Designing a nanobody against a bacterial DUF3303 domain-containing protein

The target is a bacterial DUF3303 domain-containing protein, or possibly one domain of it: MLMIWHMEHRHTGETCFSGDEAKKALWDQAIESAKENGVTVLQFLVNASAHRFFFVIEAPDYDSIEETFGRCKTLGELEITPVRNW

Our starting binder is this nanobody: EVQLVESGGGLVQPGGSLRLSCAASGYTSSILLVGWYRQAPGKGREFVAAIVGDSFTGYADSVKGRFTISRDNSKNTVYLQMNSLRAEDTAVYYCAALLTDSPGQYYWGQGTQVTVSS

This is the structural model for those sequences.
């Protein structure tokens, strides 16, 4: 059974990687790997000025999300929250 | 201690080729990505290419189609094949690695000089 999750990534102005193509590629690779882990990205939204990414994702469990995105924790914090439709 | 050692730089004519190597040693955690950066005299360090994991690659627009990054996992070595070299490619080339135990911080090599001149 697939669940819906909100995932927020946060970094700071000091740790921002918007000008670092290699670090951005780590995120790109993670997103590309999602399907093979049973994870579907429904929405990916960025607030660049606040240094935040917002994801709405479908995934069967927390472990599948960690397998997909966990390596990006080296670039900032991840907060993963189970949610449901209104 | 983590060490990255670049090699393969040198003097080459325009249109020529070089292959740079980045050999990594002394790490106890996984390498998440390896990148190549370059710095010409009087300029800032600029991105050239990166490999994430085994095969996910990215390139600066200025080198696309001319440079190829690859990884030999059996030797913990990353290569940058540079073809169709131009005078504007002259720089010190650095490799950088991001490891699972180094949040956000690159380990850097000492660099290798590439000079493209007739």
């Amino acid at each position: 059974m697939l669940m819906i999750w909100h995932m927020e990534h946060r970094h700071t102005g000091e740790t921002c990687f918007s000008g670092d193509e290699a670090k951005k590629a780590l995120w790109d690779q993670a997103i590309e790997s999602a399907k093979e882990n049973g994870v579907t990205v429904l929405q990916f939204l960025v607030n660049a000025s606040a240094h935040r990414f917002f994801f709405v994702i479908e995934a069967p469990d927390y472990d599948s999300i960690e397998e997909t995105f966990g390596r990006c924790k080296t670039l900032g914090e991840l907060e993963i929250t189970p949610v449901r439709n209104w | 201690e983590v060490q990255l050692v670049e090699s393969g730089g040198g003097l080459v004519q325009p249109g020529g080729s070089l292959r740079l190597s980045c050999a990594a040693s002394g790490y106890t955690s996984s390498i998440l990505l390896v990148g190549w950066y370059r710095q010409a005299p009087g300029k800032g360090r600029e991105f050239v290419a990166a490999i994430v994991g085994d095969s996910f690659t990215g390139y600066a627009d200025s080198v696309k189609g001319r440079f190829t990054i690859s990884r030999d996992n059996s030797k913990n070595t990353v290569y940058l094949q540079m073809n169709s070299l131009r005078a504007e490619d002259t720089a010190v080339y650095y490799c950088a690695a991001l490891l699972t135990d180094s949040p956000g911080q690159y380990y850097w090599g000492q660099g290798t000089q590439v000079t493209v001149s007739s």

The site is mostly helical, spanning target residues Asp20 to Glu32 and Arg71 to Leu75. The nanobody's framework and CDR2 face the first stretch, where acidic side chains surround Ala22, Ala25 and Leu26. CDR1 and CDR3 reach both stretches. We number each chain sequentially, without an antibody scheme. Every structure and change in binding here is computed, not measured.

Trial 1. We begin with T100K+P103R, which ranks higher than the starting design. In CDR3, Thr100 has no lasting contact and Pro103 only grazes target Thr74. Both replacements make backbone hydrogen bonds to that threonine, as does binder Leu99, while binder Leu98 gains contact with target Lys23. Removing proline frees a backbone NH and may let the loop settle, though we cannot separate the two changes. Both carry forward.

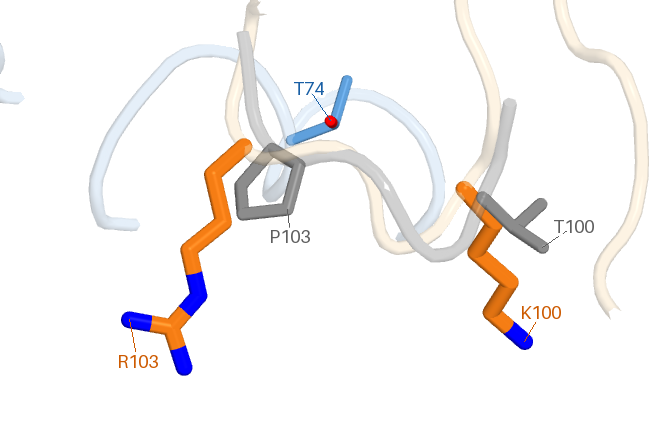
P103R and T100K near target Thr74, with old side chains gray, new ones orange and target residues blue. Dashes in these pictures mark polar contacts in a single prediction; the description keeps to bonds found in a majority of the models.

Trial 2. A50I+L98F ranks far lower than the best design so far. Ala50 in CDR2 sits against target Ala22, and Leu98 in CDR3 against target Lys23 and Thr74. With both enlarged, the nanobody cannot be placed reliably. Crowding is plausible, but we have no dependable new contacts to check, and neither change stays.

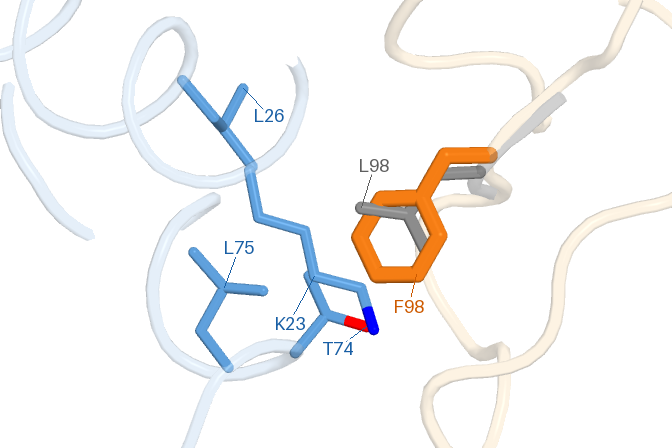
L98F beside target Lys23, Leu26, Thr74 and Leu75.

Trial 3. L33F+K100R is predicted to be very damaging, and is dropped. Leu33 in CDR1 touches target Ala22, while binder Lys100 bonds through its backbone to target Thr74. The variant gives no trustworthy complex. Since arginine preserves the charge, the bulkier ring at 33 is the likelier suspect.

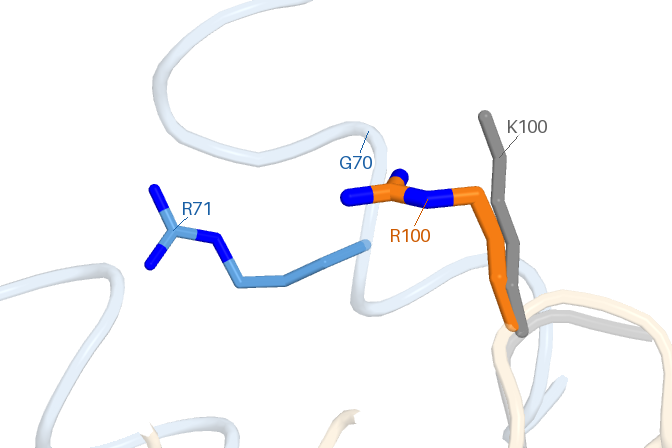
K100R with target Gly70 and Arg71.

Trial 4. With L33Q+F56H+S102N, the modelled interaction gets much weaker. Beforehand, binder Leu33 meets target Ala22, Phe56 in CDR2 lies along target Asp28, Gln29 and Glu32, and Ser102 in CDR3 brushes target Thr74. Afterwards, the binding arrangement is uncertain. Making two hydrophobic contacts more polar may be the cost. None of the three is kept.

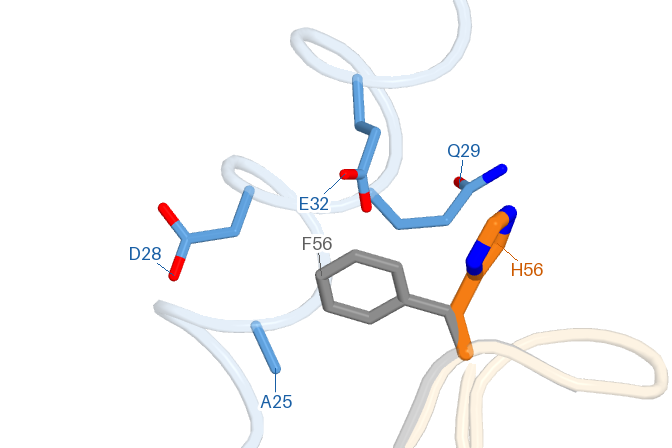
F56H, overlaid on the earlier design's pose, with target Ala25, Asp28, Gln29 and Glu32.

Trial 5. L98W+Y106H is expected to reduce affinity sharply. In CDR3, Leu98 rests against target Lys23 and Thr74, while Tyr106 touches target Lys23 and hydrogen-bonds to Asp20. Tryptophan needs much more room than leucine, and histidine has less reach than tyrosine. Either could matter, but no convincing complex emerges, and we keep neither.

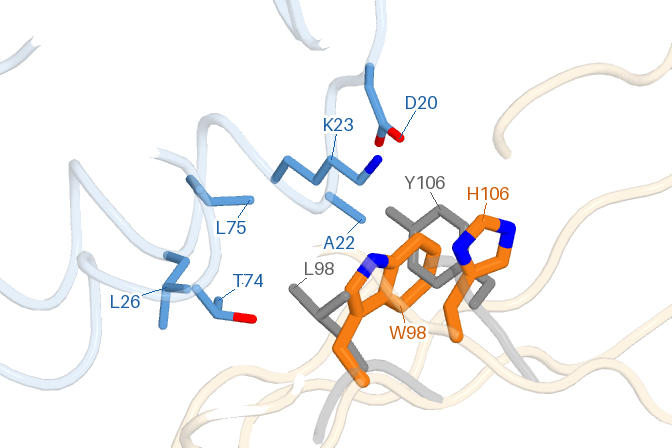
L98W and Y106H, overlaid on the earlier design's pose, near target Asp20, Lys23 and Thr74.

Trial 6. L99Y+Y106F ranks lower and is set aside. Binder Tyr99 retains leucine's backbone hydrogen bond to target Thr74. Binder Phe106 still lies against target Asp20 and Lys23, but lacks the hydroxyl that bonds to Asp20. That loss may contribute, although the change at 99 could too.

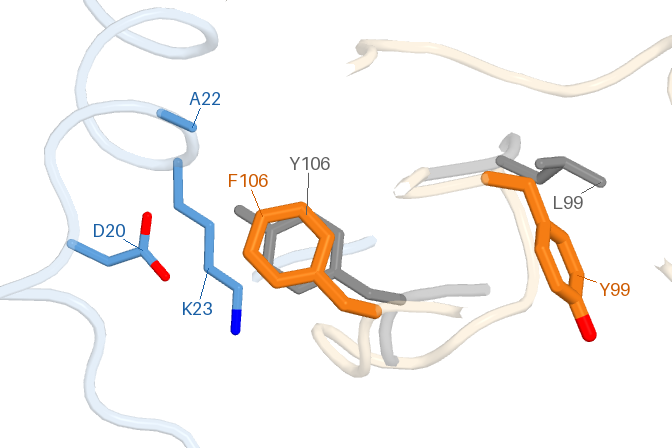
Y106F and L99Y with target Asp20, Ala22 and Lys23.

Trial 7. Next comes L32P+F56I, predicted to be severely damaging. Leu32 in CDR1 spans target Leu26, Arg71 and Thr74, linking both halves of the site, while binder Phe56 covers target Asp28, Gln29 and Glu32. Proline may distort the loop, and isoleucine offers no flat ring. The variant has no reliable placement and goes no further.

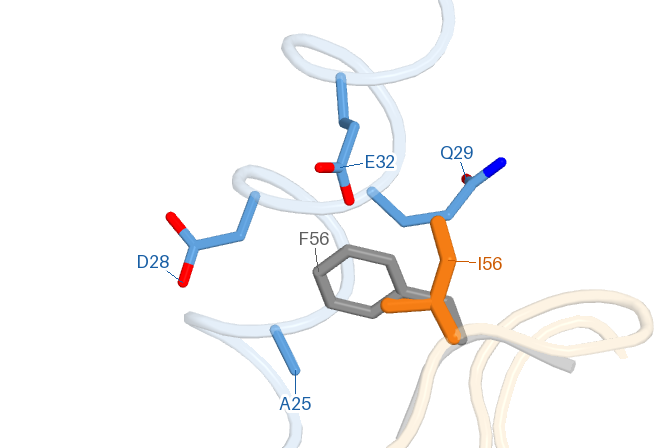
F56I, overlaid on the earlier design's pose, beside target Ala25, Asp28, Gln29 and Glu32.

Trial 8. At the same binder positions, L32F+F56Y ranks far lower. Position 32 gains bulk where leucine meets target Leu26, Arg71 and Thr74, and the ring at 56 gains a hydroxyl. Without a credible structure, contacts cannot tell us which is responsible. The pair is discarded.

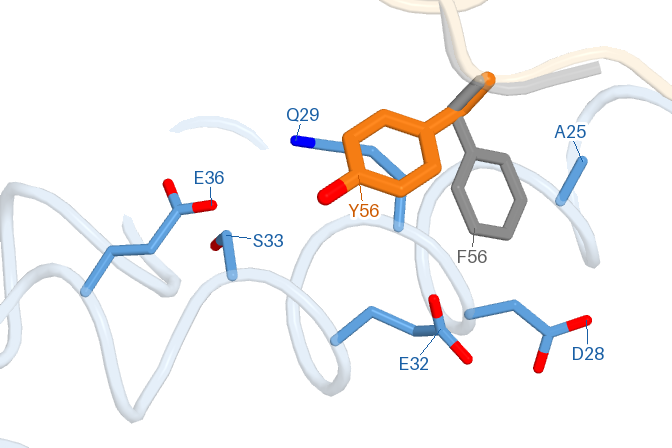
F56Y with target Ala25, Asp28, Gln29, Glu32, Ser33 and Glu36.

Trial 9. F56L+K100H makes the modelled interaction much weaker. Binder Leu56 touches target Ala25 and Gln29, giving up the ring's contacts with Asp28 and Glu32. Binder His100 loses the backbone bond to target Thr74, and framework Phe47 parts from target Ala22. Both sides of the interface seem to loosen, and the design from trial 1 stands.

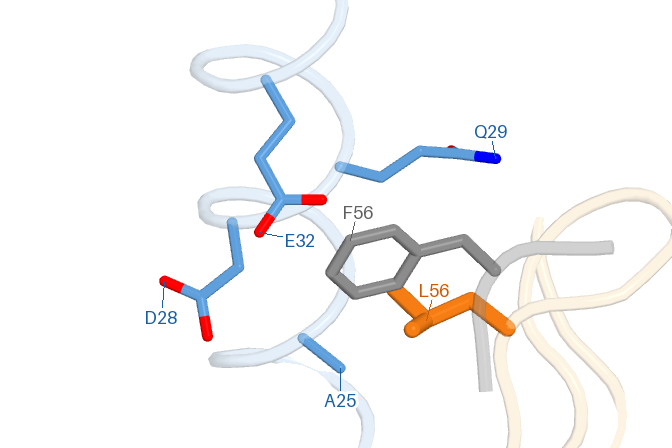
F56L beside target Ala25, Asp28, Gln29 and Glu32.

Trial 10. G58K+Y106D is expected to enhance affinity. Gly58 in CDR2 has no stable contact, whereas lysine lies across target Ala25 and forms salt bridges with Glu21 and Asp28. Binder Asp106 trades tyrosine's hydrogen bond to target Asp20 for a salt bridge with Lys23, leaving its negative charge close to that of Asp20. CDR3 also rearranges: positions 101 and 102 gain backbone bonds to target Thr74, while 100, 103 and 104 each lose one. The new salt bridges plausibly outweigh the repulsion. Both changes carry forward.

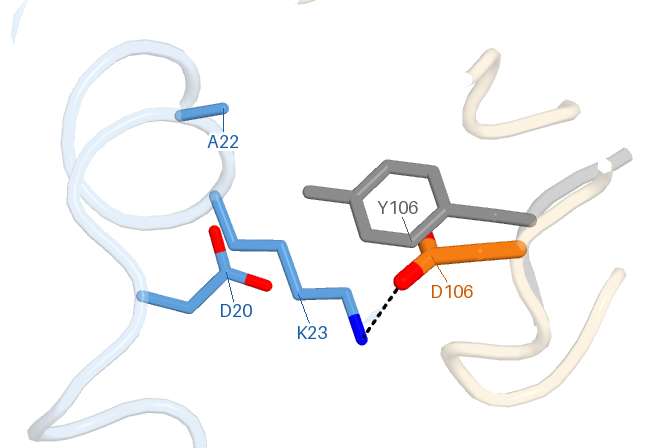
Y106D with target Asp20, Ala22 and Lys23.

Trial 11. V52T+K100L+R103F ranks far below the best design so far. Val52 in CDR2 contacts target Ala25, Leu26 and Gln29; threonine keeps only Gln29, adding a hydrogen bond. Binder Leu100 remains marginal, Phe103 loses arginine's backbone bond to target Thr74, and binder Asp101 and Ser102 lose theirs too. Binder Asp54 gains bonds to target Gln29 and Arg71, apparently too little compensation. We drop all three changes.

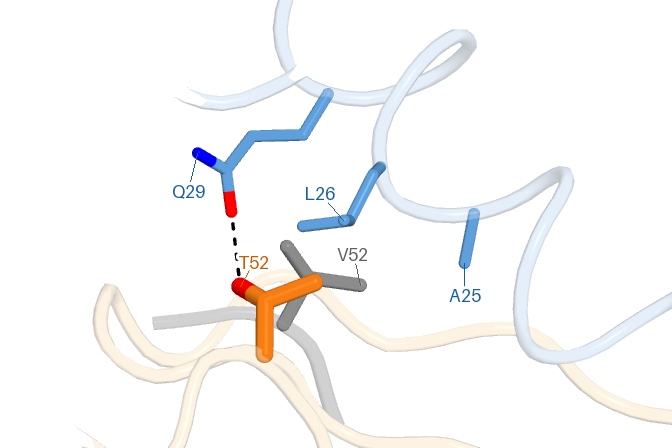
V52T beside target Ala25, Leu26 and Gln29.

Trial 12. F56Y+K58R+D106Y is predicted to be advantageous. Binder Tyr56 keeps the ring's contacts, adds target Ala25 and hydrogen-bonds to Glu32. Binder Arg58 preserves both salt bridges. Restoring Tyr106 gives up the bridge to target Lys23, but replaces repulsion from Asp20 with a hydrogen bond, and backbone bonds to Thr74 shift from binder positions 101 and 102 to 103 and 104. All three changes carry forward, with no way to divide the credit. This does suggest that L32F is the greater problem in trial 8.

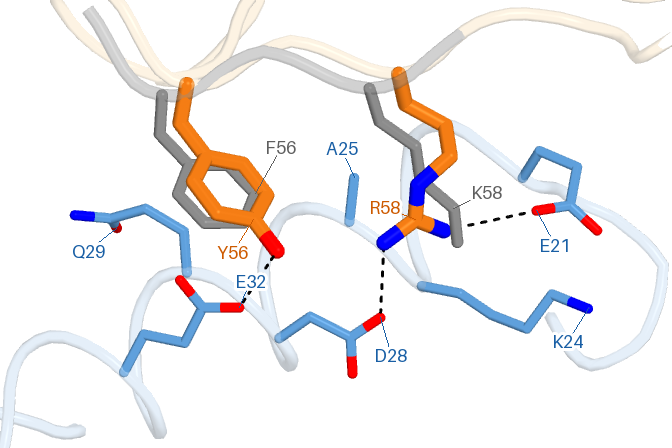
F56Y and K58R with target Glu21, Ala25, Asp28 and Glu32.

Trial 13. For V52M+R58F, the modelled interaction is far weaker. Binder Met52 reaches the same target residues as valine. Binder Phe58 touches target Ala22 and Ala25 but cannot form salt bridges with Glu21 and Asp28, and binder Ala50 and Tyr56 lose contacts. Lost charge pairing and extra bulk are both reasonable explanations. Neither change stays.

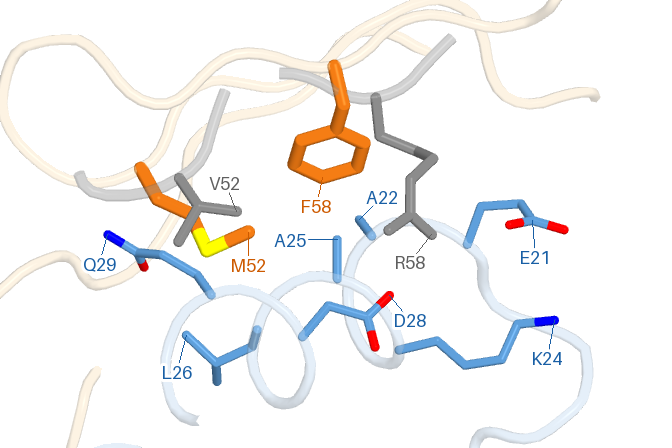
V52M and R58F near target Glu21, Ala22, Ala25, Leu26 and Asp28.

Trial 14. L32M+V52D is expected to reduce affinity greatly, and is not kept. Binder Leu32 and Val52 both lean on target Leu26. Aspartate would put a charge against this hydrophobic patch, where shedding water is costly. That remains an inference, since the variant's placement is unresolved.

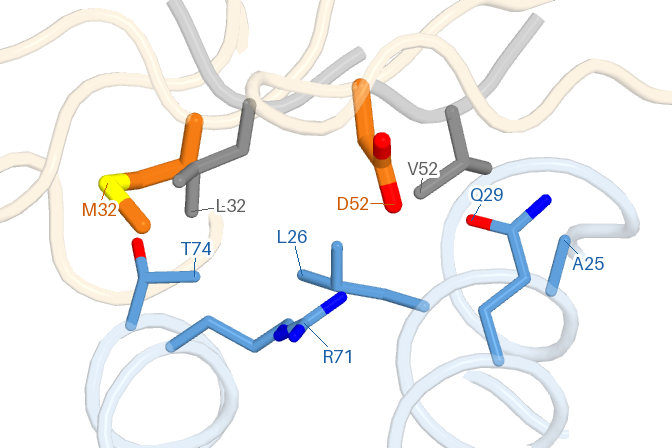
V52D and L32M with target Ala25, Leu26, Gln29, Arg71 and Thr74.

Trial 15. L98Y+S102D ranks much lower. Binder Tyr98 adds target Leu26 and Leu75 to leucine's contacts and hydrogen-bonds to Thr74, while binder Asp102 loses serine's faint touch there. Elsewhere, binder Leu32 loses its contact with Thr74, Leu99 its backbone bond, and framework Tyr37 its bond to target Asp20. The larger ring may gain contacts at its neighbors' expense. We keep neither change.

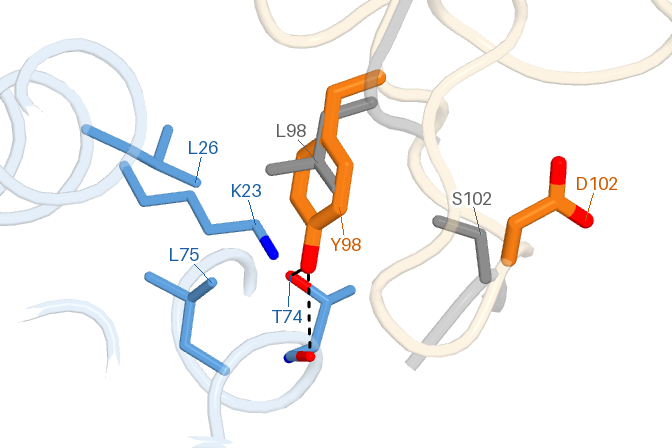
L98Y and S102D beside target Lys23, Leu26, Thr74 and Leu75.

Trial 16. L32F+L98F+Y106V is predicted to be highly damaging, and is dropped. Two binder leucines touching target Thr74 become larger, and valine cannot make Tyr106's hydrogen bond to target Asp20. Crowding would fit the earlier trials, but there is no dependable complex to confirm it.

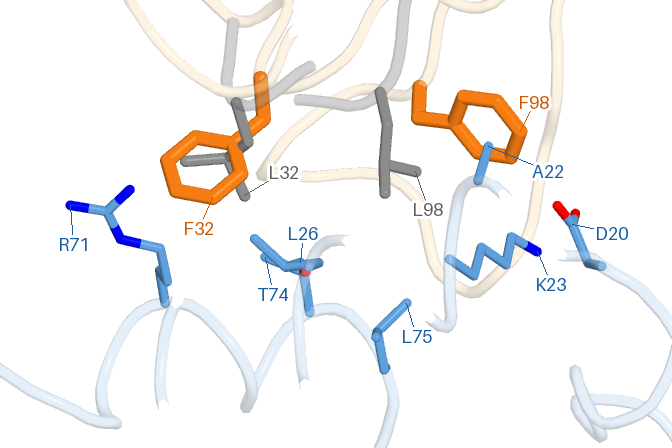
L98F and L32F near target Lys23, Leu26, Arg71 and Thr74.

The overall best design comes from trial 12. It ranks far higher than the start, has a confidently predicted interface, and carries F56Y+G58R+T100K+P103R.

Its sequence is: EVQLVESGGGLVQPGGSLRLSCAASGYTSSILLVGWYRQAPGKGREFVAAIVGDSYTRYADSVKGRFTISRDNSKNTVYLQMNSLRAEDTAVYYCAALLKDSRGQYYWGQGTQVTVSS

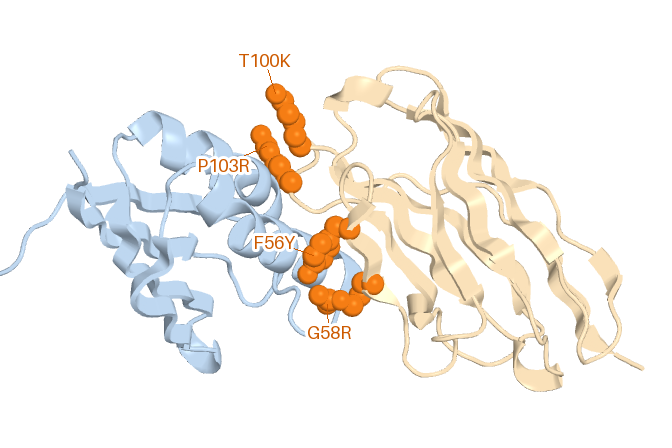
The final complex, with the target pale blue, the binder pale orange and side chains that differ from the start as orange spheres.

So what does this target want? Because changes always come in groups, our reading of each position is an inference. The predictions favor a long, positive side chain at binder position 58, bridging target Glu21 and Asp28. They favor tyrosines at 56 and 106, whose rings lie on the surface while their hydroxyls reach target Glu32 and Asp20, the latter shared with framework Tyr37. They also favor a CDR3 that offers its backbone to target Thr74, here with lysine at 100 and arginine at 103.

Between these polar contacts, the predictions favor keeping the binder's modest hydrophobic residues, Leu32, Leu33, Ala50, Val52 and Leu98, alongside framework Phe47. They argue against aromatic bulk at 32, 33 or 98, polar groups at 33 or 52, aliphatic replacements at 56, and losing the positive charge at 58.